Student: One glutamate on a target helix meets both CDR2 and CDR3 of this nanobody. The target is a bacterial acyl carrier protein: MSVDTKVKDILLEILDIKEEDIVPTATFIDDLGATSIDLVEIFTAFENTFNVRIDSQAGGKVKTVQDAIDLVQAALTQKGAAS
Here is the starting binder: EVQLVESGGGLVQPGGSLRLSCAASGRTSSIKAMAWFRQAPGQEREFVAGINLKYGVILYADSVRGRFTNSRDNSKNTLYLQMNSLRAEDTAVYYCAARTTSGSLRYIIRGEDDYWGQGTLVTVSS
How do they fit together?

Tutor: That is the target's Glu41, met by binder Asn52, Val57 and Leu105, numbering sequentially along each chain. The site mixes acidic residues, including Glu13, Asp16 and Asp38, with nonpolar ones such as Ile10, Ile14 and Ala45. Every structure and binding outcome here is a prediction, with no measurement behind it. We compare each variant with the template, the best design up to that point.

Student: What does Ala33Ser do?

Tutor: It comes out ahead in the prediction and becomes the template. Neither side chain at this CDR1 position keeps contact with the target, so the interface offers no explanation.

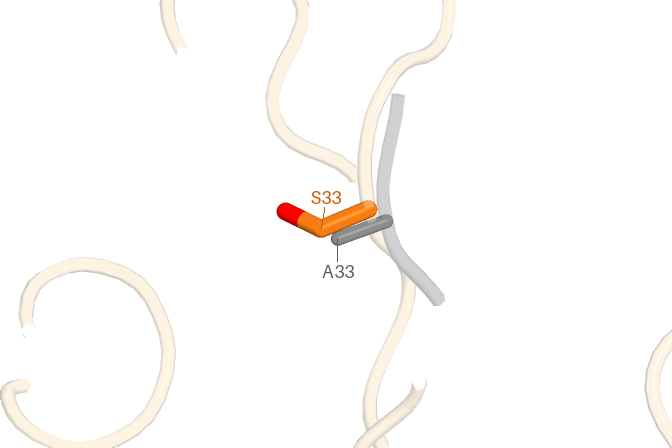
Ala33Ser is shown with no target residue close enough to draw; in the close-ups, old side chains are gray, new ones orange and target residues blue. Throughout, dashed lines are the polar contacts of just the one model drawn; the text goes by what most predictions agree on, which may be fewer bonds.

Student: And Tyr55Phe/Gly56Ala/Ser104Thr?

Tutor: A predicted loss. In CDR2, Phe55 keeps tyrosine's contacts with target Ile10, Glu13 and Ala45 and adds Ile14, while Ala56 makes a backbone hydrogen bond to Asn48. In CDR3, Thr104 meets Ile14 as serine does. These contacts don't account for the loss, and no single edit can be blamed.

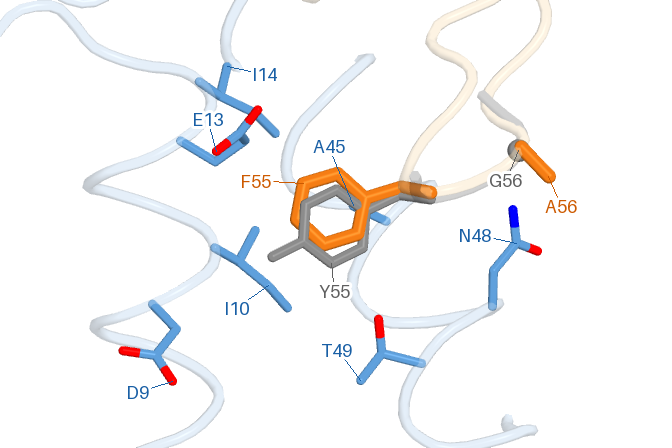
Tyr55Phe/Gly56Ala is shown with target residues including Ile10, Glu13, Ile14, Ala45 and Asn48.

Student: What about Asn52Gln/Ser102Arg/Ile108Val?

Tutor: The modelled interaction gets stronger, and all three edits carry forward. Gln52 gives up the hydrogen bond to Glu41, and position 108 stays off the target. Arg102 lies against target Leu12 and Glu13, where serine only grazes Glu13. Binder Gly103 and Ser104 now bond backbone to backbone with Glu13 and Ile14. A long, positive side chain plausibly suits this acidic patch, though the credit belongs to the set.

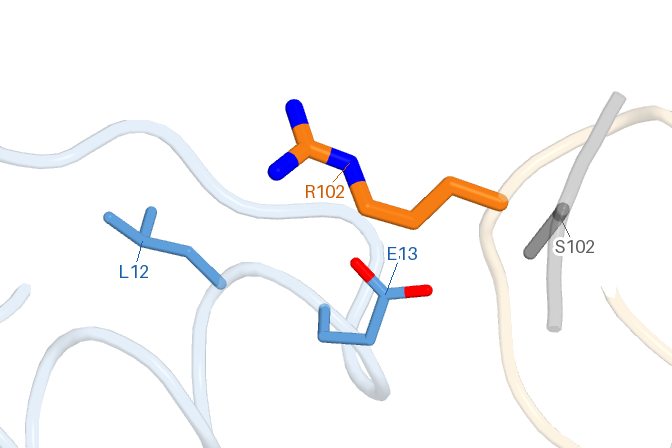
Ser102Arg is shown beside target Leu12 and Glu13.

Student: How does Leu53Val/Asp113Gly fare?

Tutor: It is a predicted gain, so the template takes both. Neither position holds a target contact, but binder Ser104 gains a hydrogen bond to Glu41. Perhaps the loops settle differently, or shedding a negative charge helps near an acidic target.

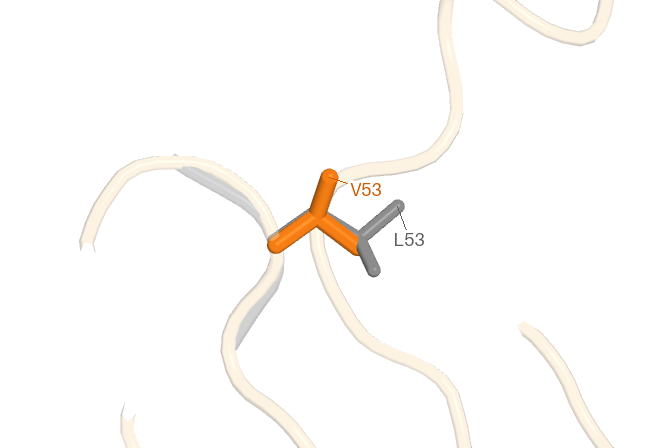
Leu53Val is shown with no target residue close enough to draw.

Student: Suppose we make Tyr55Met alone.

Tutor: That is predicted to destabilize the complex. Methionine retains tyrosine's partners and adds Ile14, so lost contacts aren't the reason. Tyrosine's rigid, hydroxyl-bearing ring may fit this partly polar surface better than a flexible chain.

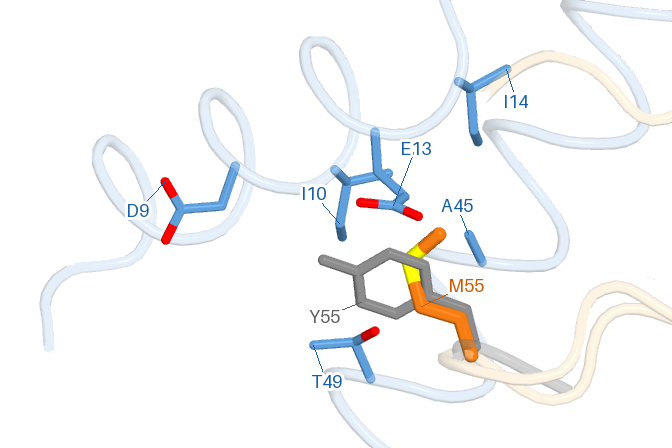
Tyr55Met is shown with target residues including Ile10, Glu13, Ile14 and Ala45.

Student: What happens with Arg102Asn?

Tutor: The modelled interaction weakens. In the template, arginine hydrogen-bonds to the backbone of target Leu12, Glu13 and Leu15, where a helix gives way to a loop. Asparagine only brushes Asp16, and the backbone pairing of binder Gly103 and Ser104 disappears too. It probably lacks the reach and charge to anchor CDR3 there.

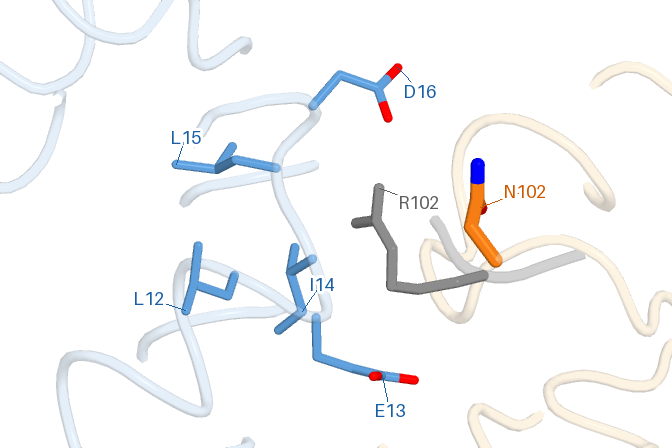
Arg102Asn is shown with the target stretch from Leu12 to Asp16.

Student: And Ser104His?

Tutor: It comes out far behind in the prediction. Serine bonds to target Asp38 and Glu41 while its backbone pairs with Ile14. Histidine trades these for other contacts along Glu13 to Asp16. I infer that the ring is too bulky for serine's place between the two carboxylates.

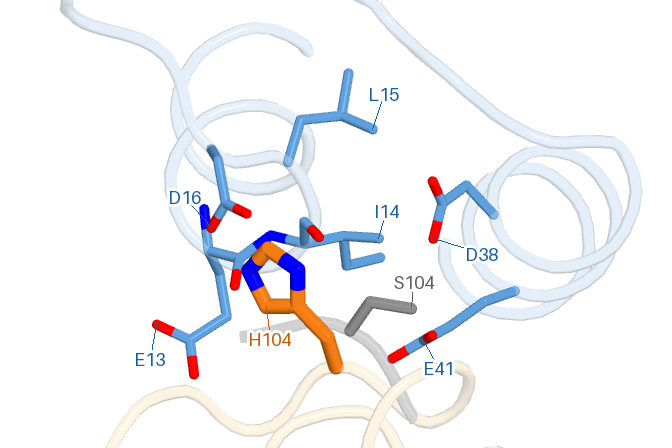
Ser104His is shown with target Glu13 through Asp16, Asp38 and Glu41.

Student: What does Lys54Tyr give?

Tutor: A large predicted loss. This CDR2 lysine rests against target Glu13, whereas tyrosine finds no lasting partner. Positive charge beside that glutamate may be worth more than one contact suggests.

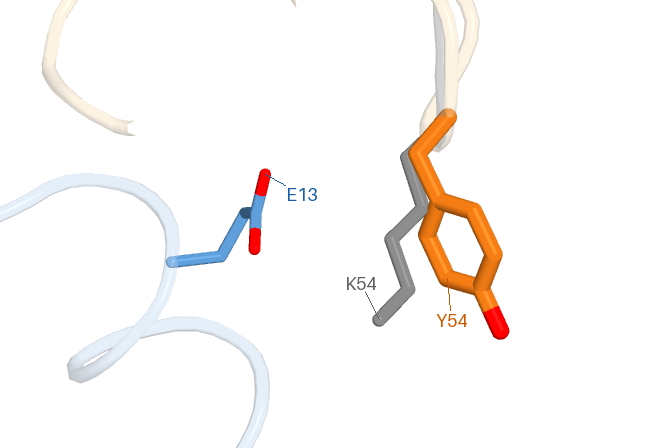
Lys54Tyr is shown beside target Glu13.

Student: How about Ser104Asp/Leu105Arg?

Tutor: The modelled interaction gets much weaker. The binder has no reliable placement, so new contacts can't be described. In the template both residues engage target Glu41, with Leu105 leaning on it and bonding through its backbone. Aspartate could be repelled by Asp38 and Glu41, but the arginine may contribute too.

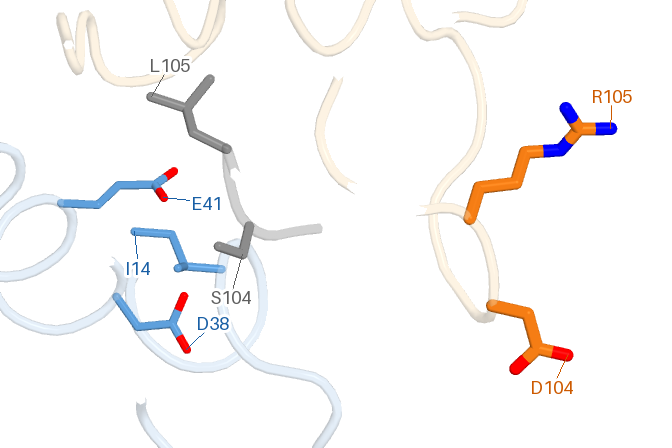
Ser104Asp/Leu105Arg is laid onto the earlier design's pose, near target Ile14, Asp38 and Glu41.

Student: Where does Gly56Asn/Arg106Val land?

Tutor: Behind the template in the prediction. Asn56 preserves the backbone bond to target Asn48. Val106 touches Ile37 but gives up arginine's contact with Thr35 and its salt bridge to Asp38. That lost charge pair is the likelier cause, though both edits are present.

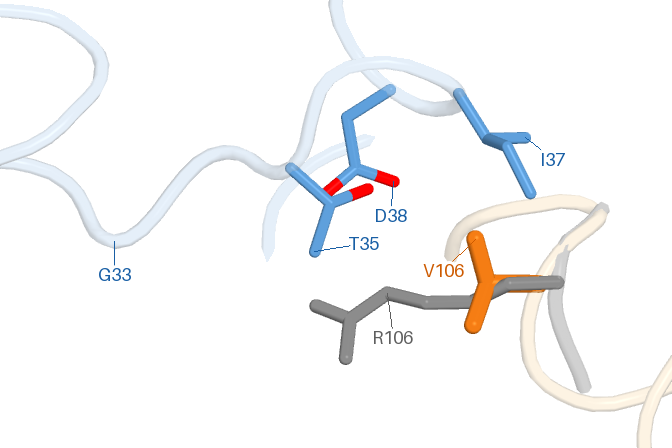
Arg106Val is shown with target Gly33, Thr35, Ile37 and Asp38.

Student: And Gly103Arg/Ser104Thr?

Tutor: This pair is predicted to destabilize the complex greatly. Both backbone bonds to target Glu13 and Ile14 vanish, and Thr104 keeps the bond to Glu41 but not Asp38. Glycine's flexibility and serine's small size may let the chains approach closely. Adding positive charge doesn't seem to be enough in itself.

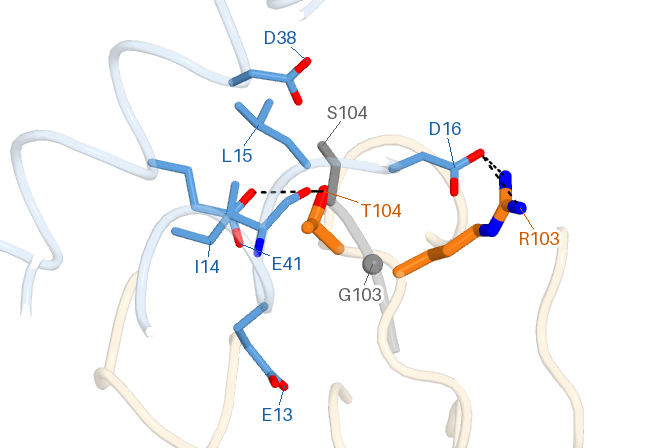
Gly103Arg/Ser104Thr is shown with target Glu13 through Asp16, Asp38 and Glu41.

Student: What comes of Val57Ile/Ser104Gly/Leu105Thr?

Tutor: A large predicted loss, with the binding geometry left uncertain. Template Val57 sits against target Glu41, Thr44 and Ala45, so all three edits alter partners of Glu41. Glycine also lacks serine's hydroxyl, but we can't separate the effects.

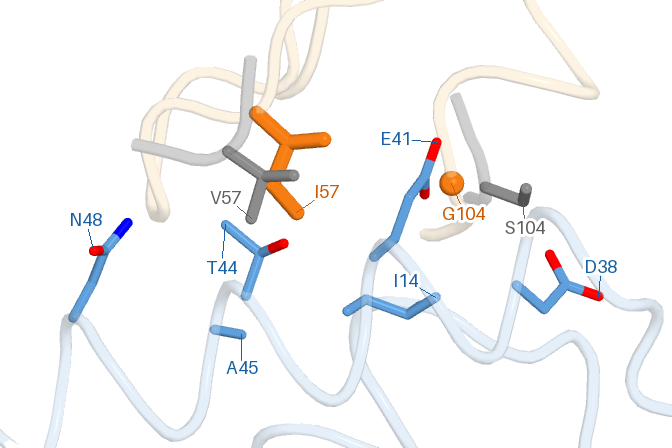
Val57Ile/Ser104Gly is shown with target Ile14, Asp38, Glu41, Thr44, Ala45 and Asn48.

Student: What about Thr101Ile/Asp114Leu?

Tutor: It is predicted to stabilize the complex, and both edits join the template. Neither CDR3 position has a lasting target contact, yet binder Arg102 gains a salt bridge to Asp16, and binder Ile109 settles against Ile37. The effect looks indirect, perhaps through loop shape or reduced negative charge.

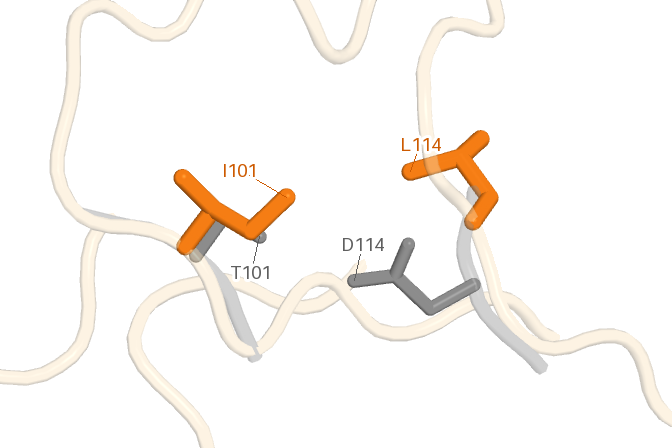
Thr101Ile/Asp114Leu is shown with no target residue close enough to draw.

Student: How does Leu59Arg/Ser104Leu/Tyr107Asn compare?

Tutor: The prediction puts it far behind. Arg59 in CDR2 forms salt bridges with target Asp38 and Glu41, but Leu104 cannot make serine's side-chain bonds to them, and Asn107 loses tyrosine's bond to Asp16. Binder Arg102 also loses two backbone partners. The new bridges apparently don't compensate for a disrupted CDR3.

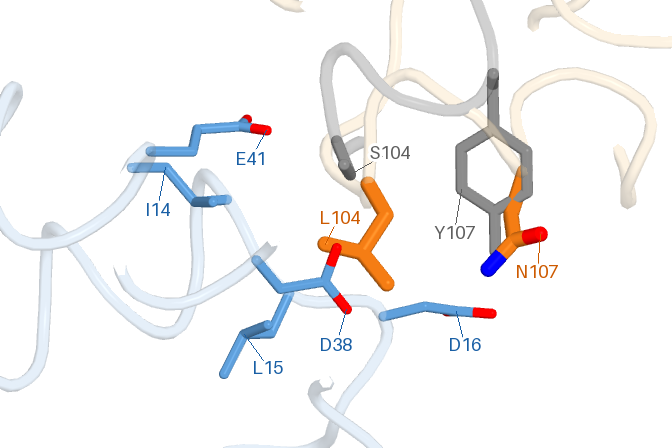
Ser104Leu/Tyr107Asn is shown with target Ile14, Leu15, Asp16, Asp38 and Glu41.

Student: And Gln52Asn/Arg102Ser, restoring two starting residues?

Tutor: The modelled interaction gets weaker. Asn52 recovers its bond to target Glu41, but Ser102 offers only a bond to Glu13 in place of arginine's backbone network and Asp16 salt bridge. Together with Arg102Asn, this suggests that arginine matters here.

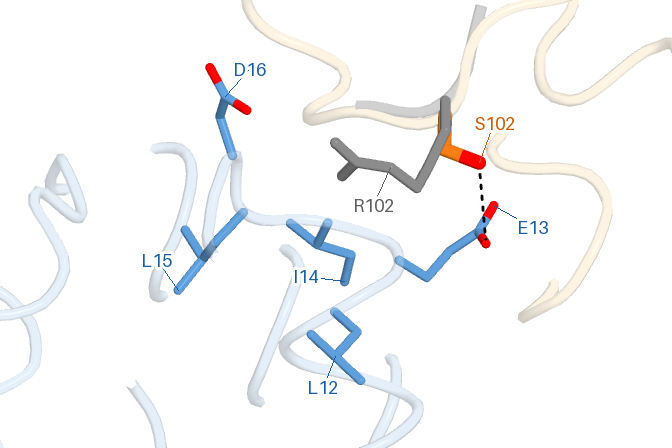
Arg102Ser is shown with the target stretch from Leu12 to Asp16.

Student: What does Gly56Asn do alone?

Tutor: The prediction is essentially unchanged, so the template keeps glycine. The bond to target Asn48 uses the binder's backbone, which either residue supplies. That points toward Arg106Val as the cause of the earlier pair's predicted loss, although the template has since changed.

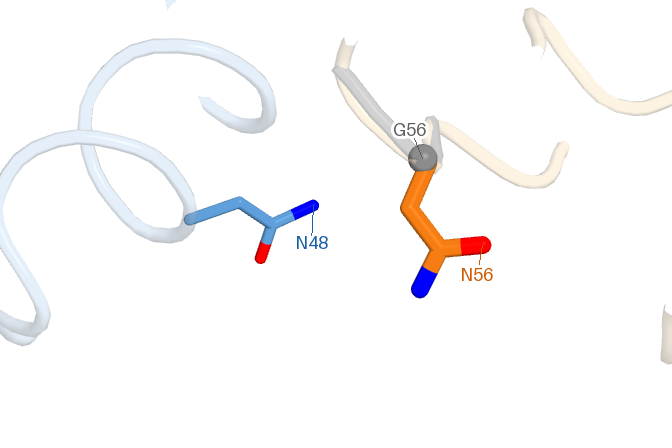
Gly56Asn is shown beside target Asn48.

Student: And Tyr55Ile/Ile109Leu?

Tutor: It brings a large predicted loss. Ile55 touches target Ile14 but loses Ile10 and the backbone bond to Asn48. Leu109 lets go of Ile37, and binder Arg102 loses its Asp16 bridge. Side-chain shape seems to matter beyond being nonpolar, though either edit could dominate.

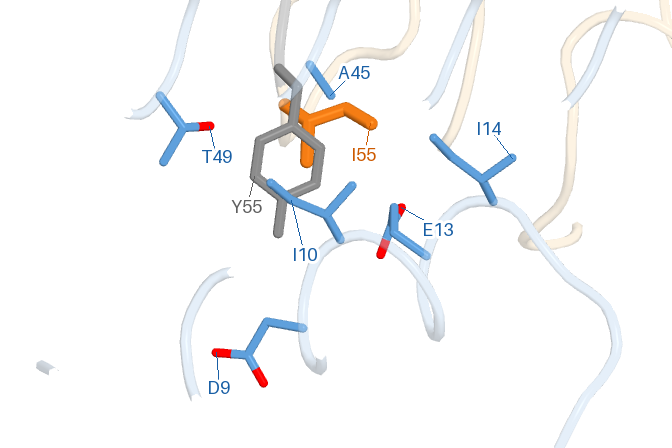
Tyr55Ile is shown with target residues including Ile10, Glu13, Ile14 and Ala45.

Student: Which design is best overall?

Tutor: The one carrying Ala33Ser/Asn52Gln/Leu53Val/Thr101Ile/Ser102Arg/Ile108Val/Asp113Gly/Asp114Leu. It comes out far ahead of the start in the prediction, with a confidently modelled interface: EVQLVESGGGLVQPGGSLRLSCAASGRTSSIKSMAWFRQAPGQEREFVAGIQVKYGVILYADSVRGRFTNSRDNSKNTLYLQMNSLRAEDTAVYYCAARTIRGSLRYVIRGEGLYWGQGTLVTVSS

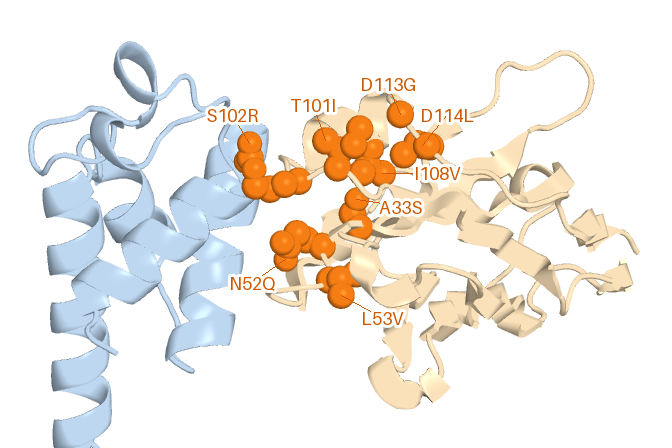
The final complex is shown with the target pale blue, the binder pale orange and side chains that differ from the start as orange spheres.

Student: So what does this target want from a binder?

Tutor: The predictions favor positive side chains at particular acidic spots: binder Lys54 by Glu13, Arg102 reaching Asp16 and the nearby backbone, and probably Arg106 at Asp38. They favor small residues where CDR3 meets the target's backbone, with Gly103 against Glu13 and Ser104 pairing with Ile14 while bonding to Asp38 and Glu41. Tyr55 is preferred over Ile10 and Ala45. Val57, Leu105 and Ile109 supply nonpolar contact and Tyr107 bonds to Asp16, though none of these four is edited alone.

The predictions argue against bulk at 104, short neutral residues at 102, and replacing Lys54 or Tyr55. Every variant that changes Ser104 falls behind in the prediction. Position 56 tolerates asparagine, and residues away from the interface are worth exploring, since several predicted gains arise there.